Client: The target is an HMA domain-containing protein from Bacteroidota, possibly just one domain of it: MKRLILIMLICITNLAFGQINNKKIETVKIQTSAICDMCEDLIVQQNLAFEKGVRYAEMDLKTGVLTVNYRKDKTSVSHLRSLISSLGYRADSVKADSLAYENLHFCCKKPFEDEK

My starting nanobody, numbered sequentially rather than by an antibody scheme, is: EVQLVESGGGLVQPGGSLRLSCTTSTSISNFVLMGWYRQAPGKQRELVASITKRSATIYADSMKGRFTISRDNARNTVFLEMNNLTTEDTAVYYCNALKWYGRTGLISYWGQGTQVTVSS

Co-folded model of the target and the binder:
């Protein structure tokens, strides 16, 4: 009787682990300084698409808002912000790396007619 | 080896129009950005227009409303339609293409250029 109860408890905990792991997926919105298709291609297609734990990412070019669906056991919002910063873009309150920003193509720094 | 070949330049009167073509030896969908630059005698090379692989366009301020950039993936060609030309548009026009190299790098390819001369 005690051995059967112990086996059932082990089975129950294993099922709970499976459910907990499936609930480690989150979606976050990150405000970036991206302003053009080339910016989206660099951040999403060339970098986030290969980032461990990122399941998908999409950028709204009108707002620069990046939506990332990711596994919390593989990466974090903090890491995602740092990655974006290392590419030369602001990510929420994380400033762009200044050297990376200076190396960006001019269309990724500001629009031609945007004087601000 | 990637090659860009410009055509369509020539002599035109003020107010005239020209259509430049840039044909690539590979699919233009491989480039993140293609565009046209120009260099007049004694001046630095300057952007005229660029087009992304998703057909978003960027124009230099001075080209507003007169020039149109477009692309045709099936023909591996990018076009620059130039209208209401003035003598100040006289320059060598260069095709440019950018391709990603690794995660963050860019490789730039240039054509040999095509002369546009606007004179009465």
């Amino acid at each position: 009787m005690k051995r059967l109860i112990l086996i059932m408890l082990i089975c129950i905990t294993n099922l709970a682990f499976g459910q907990i792991n499936n609930k480690k997926i989150e979606t976050v919105k990150i405000q970036t300084s991206a302003i053009c298709d080339m910016c989206e291609d660099l951040i999403v297609q060339q970098n986030l698409a290969f980032e461990k734990g990122v399941r998908y990412a999409e950028m709204d070019l009108k707002t620069g808002v990046l939506t990332v669906n990711y596994r919390k056991d593989k990466t974090s919002v903090s890491h995602l912000r740092s990655l974006i910063s290392s590419l030369g873009y602001r990510a929420d309150s994380v400033k762009a790396d200044s050297l990376a920003y200076e190396n960006l193509h001019f269309c990724c720094k500001k629009p031609f007619e945007d004087e601000k | 080896e990637v090659q860009l070949v410009e055509s369509g330049g020539g002599l035109v009167q003020p107010g005239g129009s020209l259509r430049l073509s840039c044909t690539t030896s590979t699919s233009i969908s491989n480039f993140v950005l293609m565009g046209w630059y120009r260099q007049a005698p004694g001046k630095q090379r300057e952007l005229v227009a660029s087009i992304t692989k998703r057909s978003a366009t960027i124009y230099a301020d001075s080209m507003k409303g007169r020039f149109t950039i477009s692309r045709d993936n099936a023909r591996n060609t990018v076009f620059l339609e130039m209208n209401n030309l003035t003598t100040e548009d006289t320059a060598v026009y260069y095709c440019n293409a950018l391709k990603w190299y690794g995660r963050t790098g860019l490789i730039s390819y240039w054509g040999q250029g095509t002369q546009v001369t606007v004179s009465s």

What is the site like?

Consultant: It is mostly helical. The target offers acidic D37, E40 and D41 beside hydrophobic M38 and L42, polar Q46 and N47, and a patch around H105, F106 and C107. All structures here are computed, so every effect on binding is a prediction, not a measurement.

Client: With the start as the reference, what do A56S, I58A, K99R and R103G do?

Consultant: Predicted affinity falls. In CDR2, S56 gains contact with target D37 as binder R54 loses its packing there, and small A58 gives up target C107 and F112. In CDR3, G103 keeps the backbone hydrogen bond to target N47 but loses packing against N47 and F50, while position 99 stays uninvolved. Lost packing is a plausible cause.

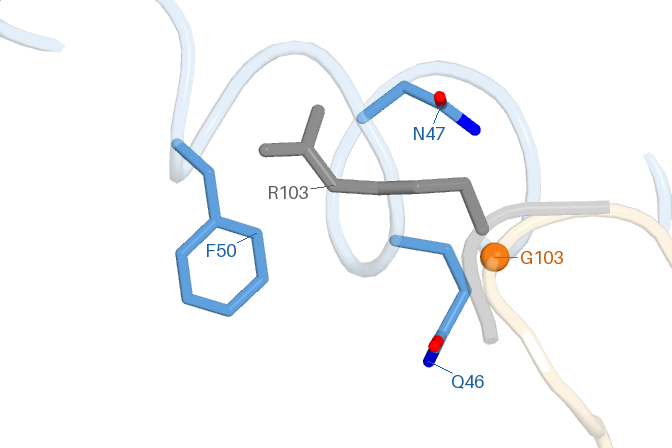
R103G near target Q46, N47 and F50, with the old side chain gray, the new orange and target residues blue. In every panel, a dashed line is a polar contact in that particular model; the discussion ignores those that don't recur across predictions.

Client: What about R54T, Y59L, R103H and T104E?

Consultant: The variant ranks far lower, with no reliable pose from which to read new contacts. It removes R54's salt bridge to target E40 and R103's packing. Binder Y59 and T104 had little or no contact, but no single mutation can be blamed.

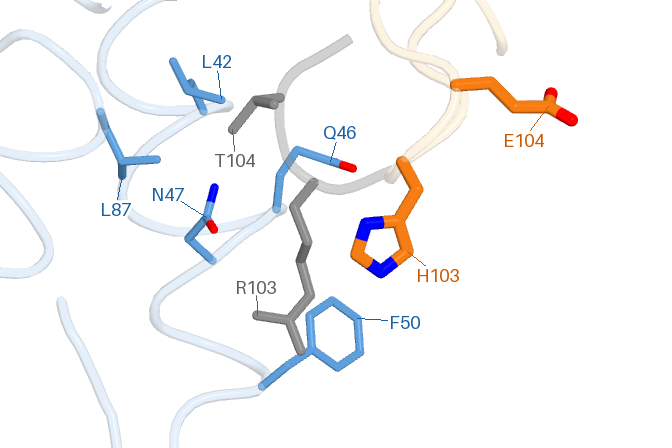
R103H and T104E overlaid on the reference pose, near target L42, N47 and F50.

Client: And T52R alone?

Consultant: It is predicted to be severely damaging, leaving the binding mode uncertain. CDR2's T52 hydrogen-bonds to target D37 and rests against it. Arginine suits an acid in charge but is probably too long here.

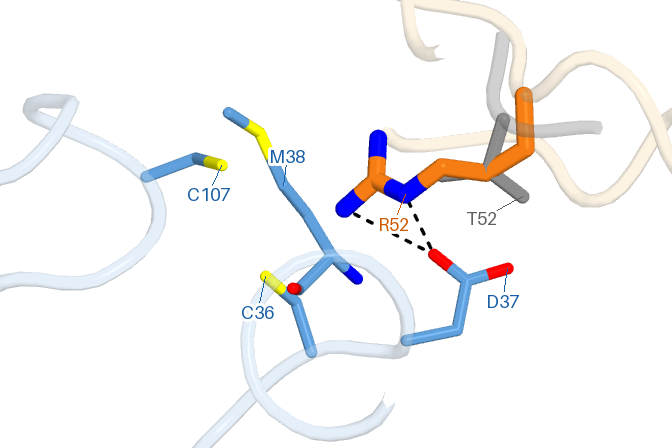
T52R near target D37 and M38.

Client: How does R103T fare?

Consultant: The modelled interface deteriorates sharply, with no dependable pose. Threonine may miss arginine's reach toward target N47 and F50, yet glycine retained a pose in the first step, so lost packing cannot fully explain this.

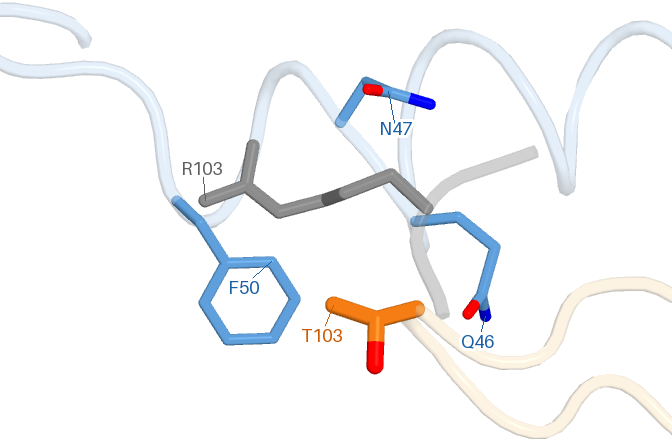
R103T overlaid on the reference pose, near target N47 and F50.

Client: What if I combine K53R, L98N, K99R and I107E?

Consultant: Together they are predicted to be tolerated, ranking about level, and the reference stays. CDR2's R53 preserves lysine's salt bridge to target D41. In CDR3, N98 loses leucine's contact with target H105, and positions 99 and 107 remain uninvolved. Gains and losses could be cancelling.

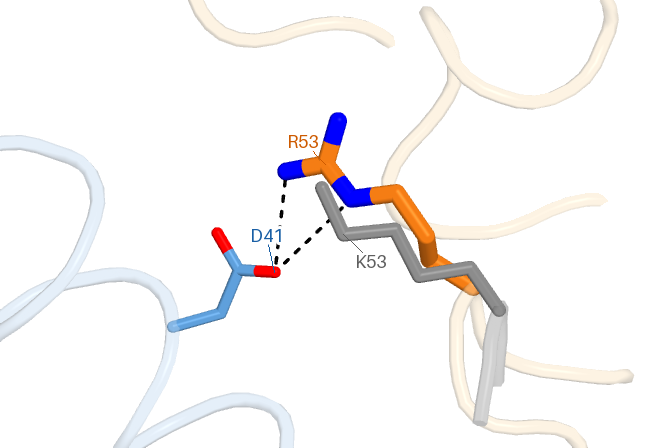
K53R beside target D41.

Client: Take V32I, L33I, T52S and T104I.

Consultant: That set underperforms badly in silico and yields no trustworthy pose. In CDR1, V32 touches target M38 and D41, and L33 touches M38 and H105. Even conservative swaps there and at 52 may upset a close fit, though the cause is unresolved.

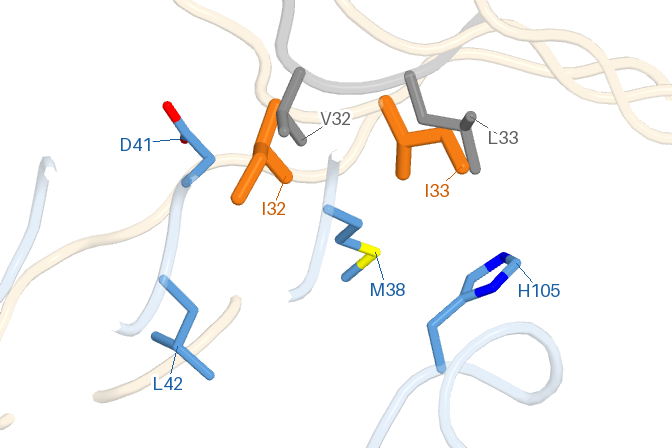
V32I and L33I near target M38, D41 and H105.

Client: What happens with T52R, Y59F, T104S and L106R?

Consultant: Predicted affinity falls steeply, and placement is uncertain. T52R could suffice, given its earlier result. L106R also puts a charge where CDR3's leucine lay against hydrophobic target M38.

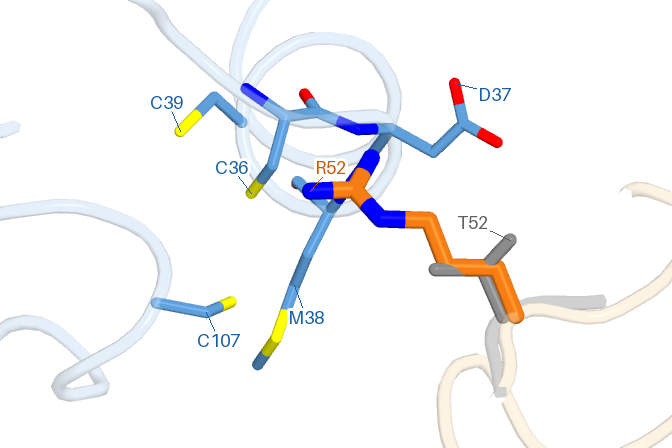
T52R overlaid on the reference pose, near target D37 and M38.

Client: How about L33I, I58P, Y59H and G102P?

Consultant: The modelled interface improves greatly, and this becomes the reference. I33 keeps target M38 and H105, P58 keeps C107 but loses F112, and CDR2's H59 gains F106. CDR3's P102 drops glycine's marginal contact with target Q46.

The pose also shifts. Binder W100 gains packing on target N47 and L87, giving up M38 and its hydrogen bond to D41. Binder L106 reaches target L104, and R103 loses its backbone bond to N47. The prolines may stiffen the loops favorably, but the credit belongs to the set.

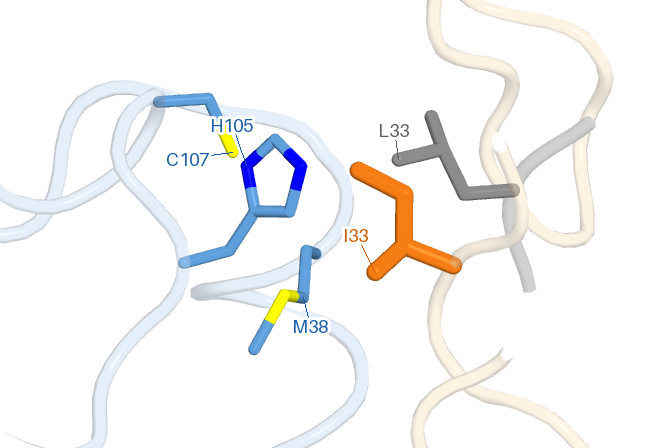
L33I near target M38, H105 and C107.

Client: From there, what of S50G, T52L, A56L and L98M?

Consultant: This ranks far lower, without a settled pose. Leucine cannot supply T52's hydrogen bond to target D37, and may crowd that acid at 56 too. S50 only grazed target H105, while L98 lay against it; the individual effects are unknown.

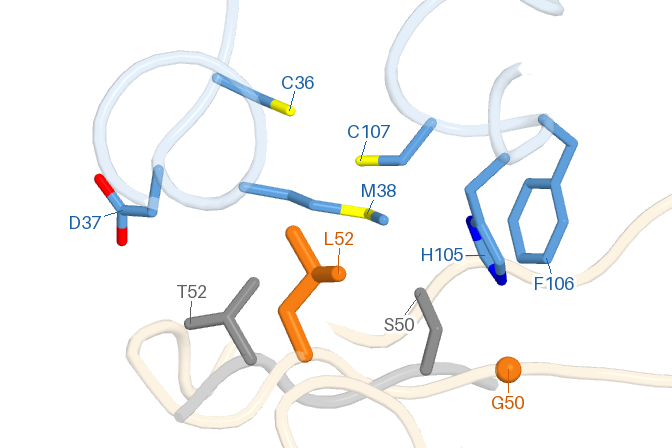
T52L and S50G near target D37, M38 and H105.

Client: And K53R by itself?

Consultant: Predicted affinity rises, so it joins the reference. The salt bridge to target D41 persists, while neighboring binder R54 gains a hydrogen bond to target D37's backbone and packing on D41. Arginine's broader charged group may seat CDR2 better. Its earlier neutral showing involved other mutations and a different reference.

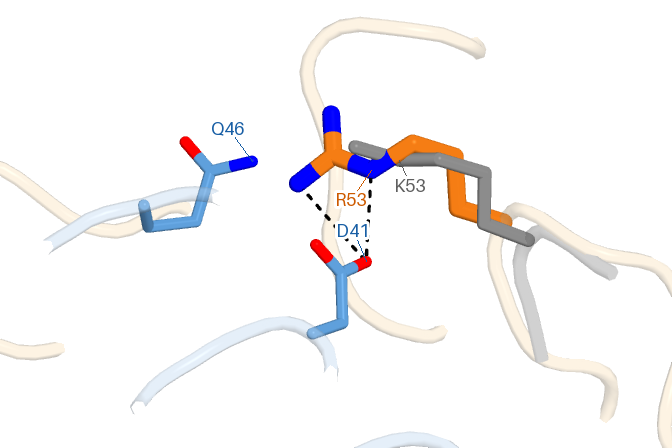
K53R near target D41 and Q46.

Client: What does V32Y do?

Consultant: It is predicted to be highly damaging, and no convincing pose emerges. Valine sits against target M38, where a large aromatic ring probably lacks room.

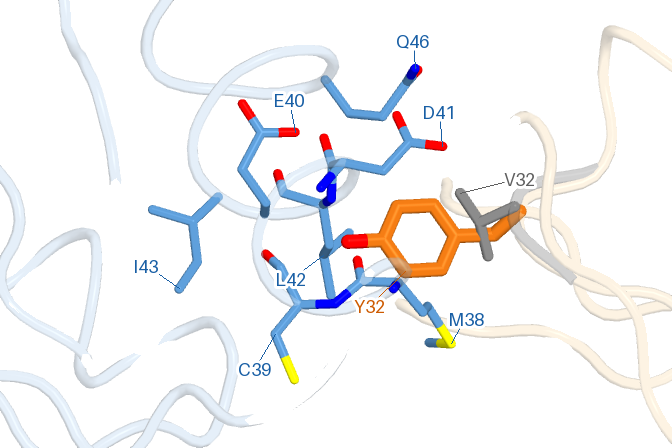
V32Y overlaid on the reference pose, near target M38, D41 and L42.

Client: What about R54S?

Consultant: The design underperforms heavily in silico, its orientation unresolved. R54 forms salt bridges with target D37 and E40, bonds to D37's backbone and leans on D37 and D41. Short, neutral serine presumably cannot replace that network.

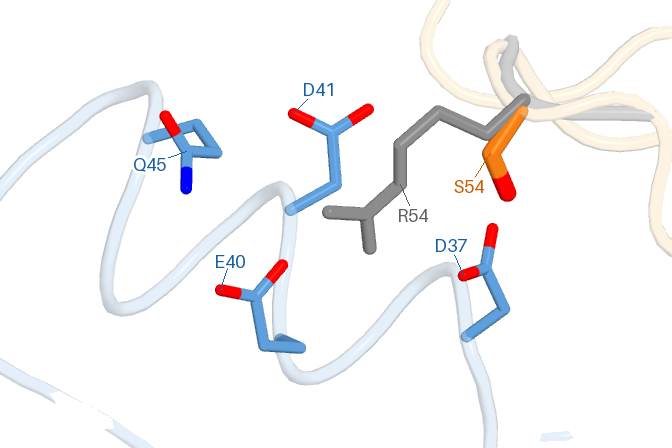
R54S overlaid on the reference pose, near target D37, E40 and D41.

Client: Consider I33L, R54H, W100P and L106W.

Consultant: The modelled interface deteriorates drastically, with no credible pose. Besides losing R54, it removes the W100 ring lying against target L42, Q46, N47 and L87. It also reverts position 33 and enlarges 106, both beside target M38. Several of these could contribute.

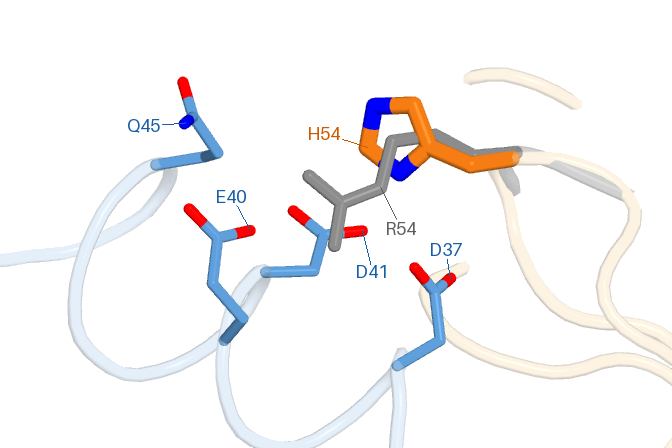
R54H overlaid on the reference pose, near target D37, E40 and D41.

Client: How do I33V, S50A, T52M and L106I fare?

Consultant: Predicted affinity drops a long way, and the pose is unreliable. Methionine lacks the hydroxyl that T52 offers target D37, and positions 33, 52 and 106 all touch target M38, so that packing may suffer too.

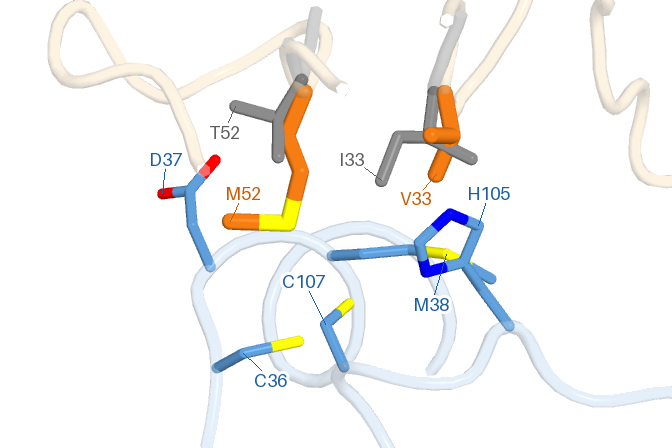
T52M and I33V overlaid on the reference pose, near target D37, M38 and H105.

Client: And R54N?

Consultant: It ranks much lower, with no clear binding mode. Asparagine can hydrogen-bond but, like serine, lacks the charge and reach that the target's acids appear to need.

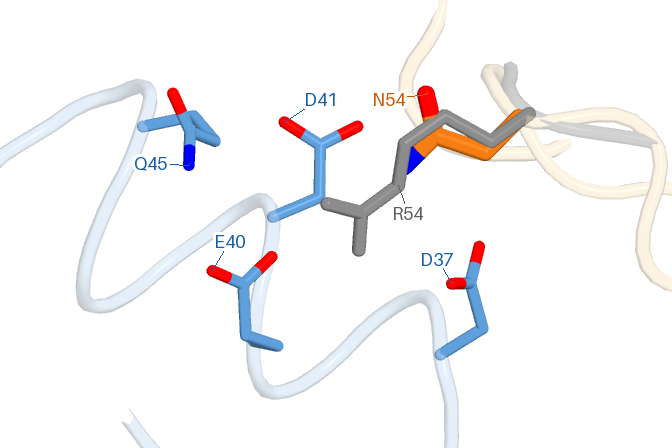
R54N overlaid on the reference pose, near target D37, E40 and D41.

Client: What about I33H, T52D, R54I and L98M?

Consultant: The combination is predicted to be very damaging and gives no firm pose. D52 brings negative charge toward target D37 while I54 removes positive charge, a likely electrostatic mismatch. Positions 33 and 98 also change their side chains facing target H105.

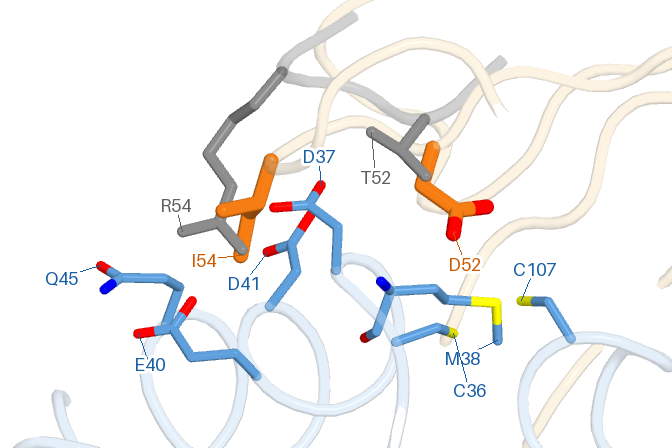
R54I and T52D overlaid on the reference pose, near target D37, E40 and D41.

Client: Which design comes out best?

Consultant: The one carrying L33I, K53R, I58P, Y59H and G102P. It far outperforms the start in silico, with a moderately confident interface: EVQLVESGGGLVQPGGSLRLSCTTSTSISNFVIMGWYRQAPGKQRELVASITRRSATPHADSMKGRFTISRDNARNTVFLEMNNLTTEDTAVYYCNALKWYPRTGLISYWGQGTQVTVSS

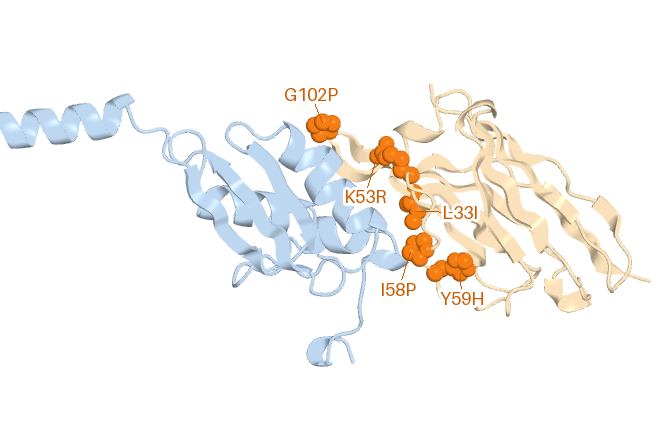
The final complex, target pale blue and binder pale orange, with side chains differing from the start as orange spheres.

Client: So what does this target want from a binder?

Consultant: The predictions favor arginines at binder positions 53 and 54 facing the target's acidic D37, E40 and D41, with a small hydrogen-bonding threonine at 52. They favor aliphatic V32, I33 and L106 around target M38, and W100 against target L42, Q46, N47 and L87. Binder A56, P58 and L98 complete the interface, touching target D37, C107 and H105 respectively.

Single mutations argue against tyrosine at 32, arginine at 52, short neutral residues at 54 and, in the starting design, threonine at 103. Preferences elsewhere are less certain, resting on modelled contacts and combined mutations.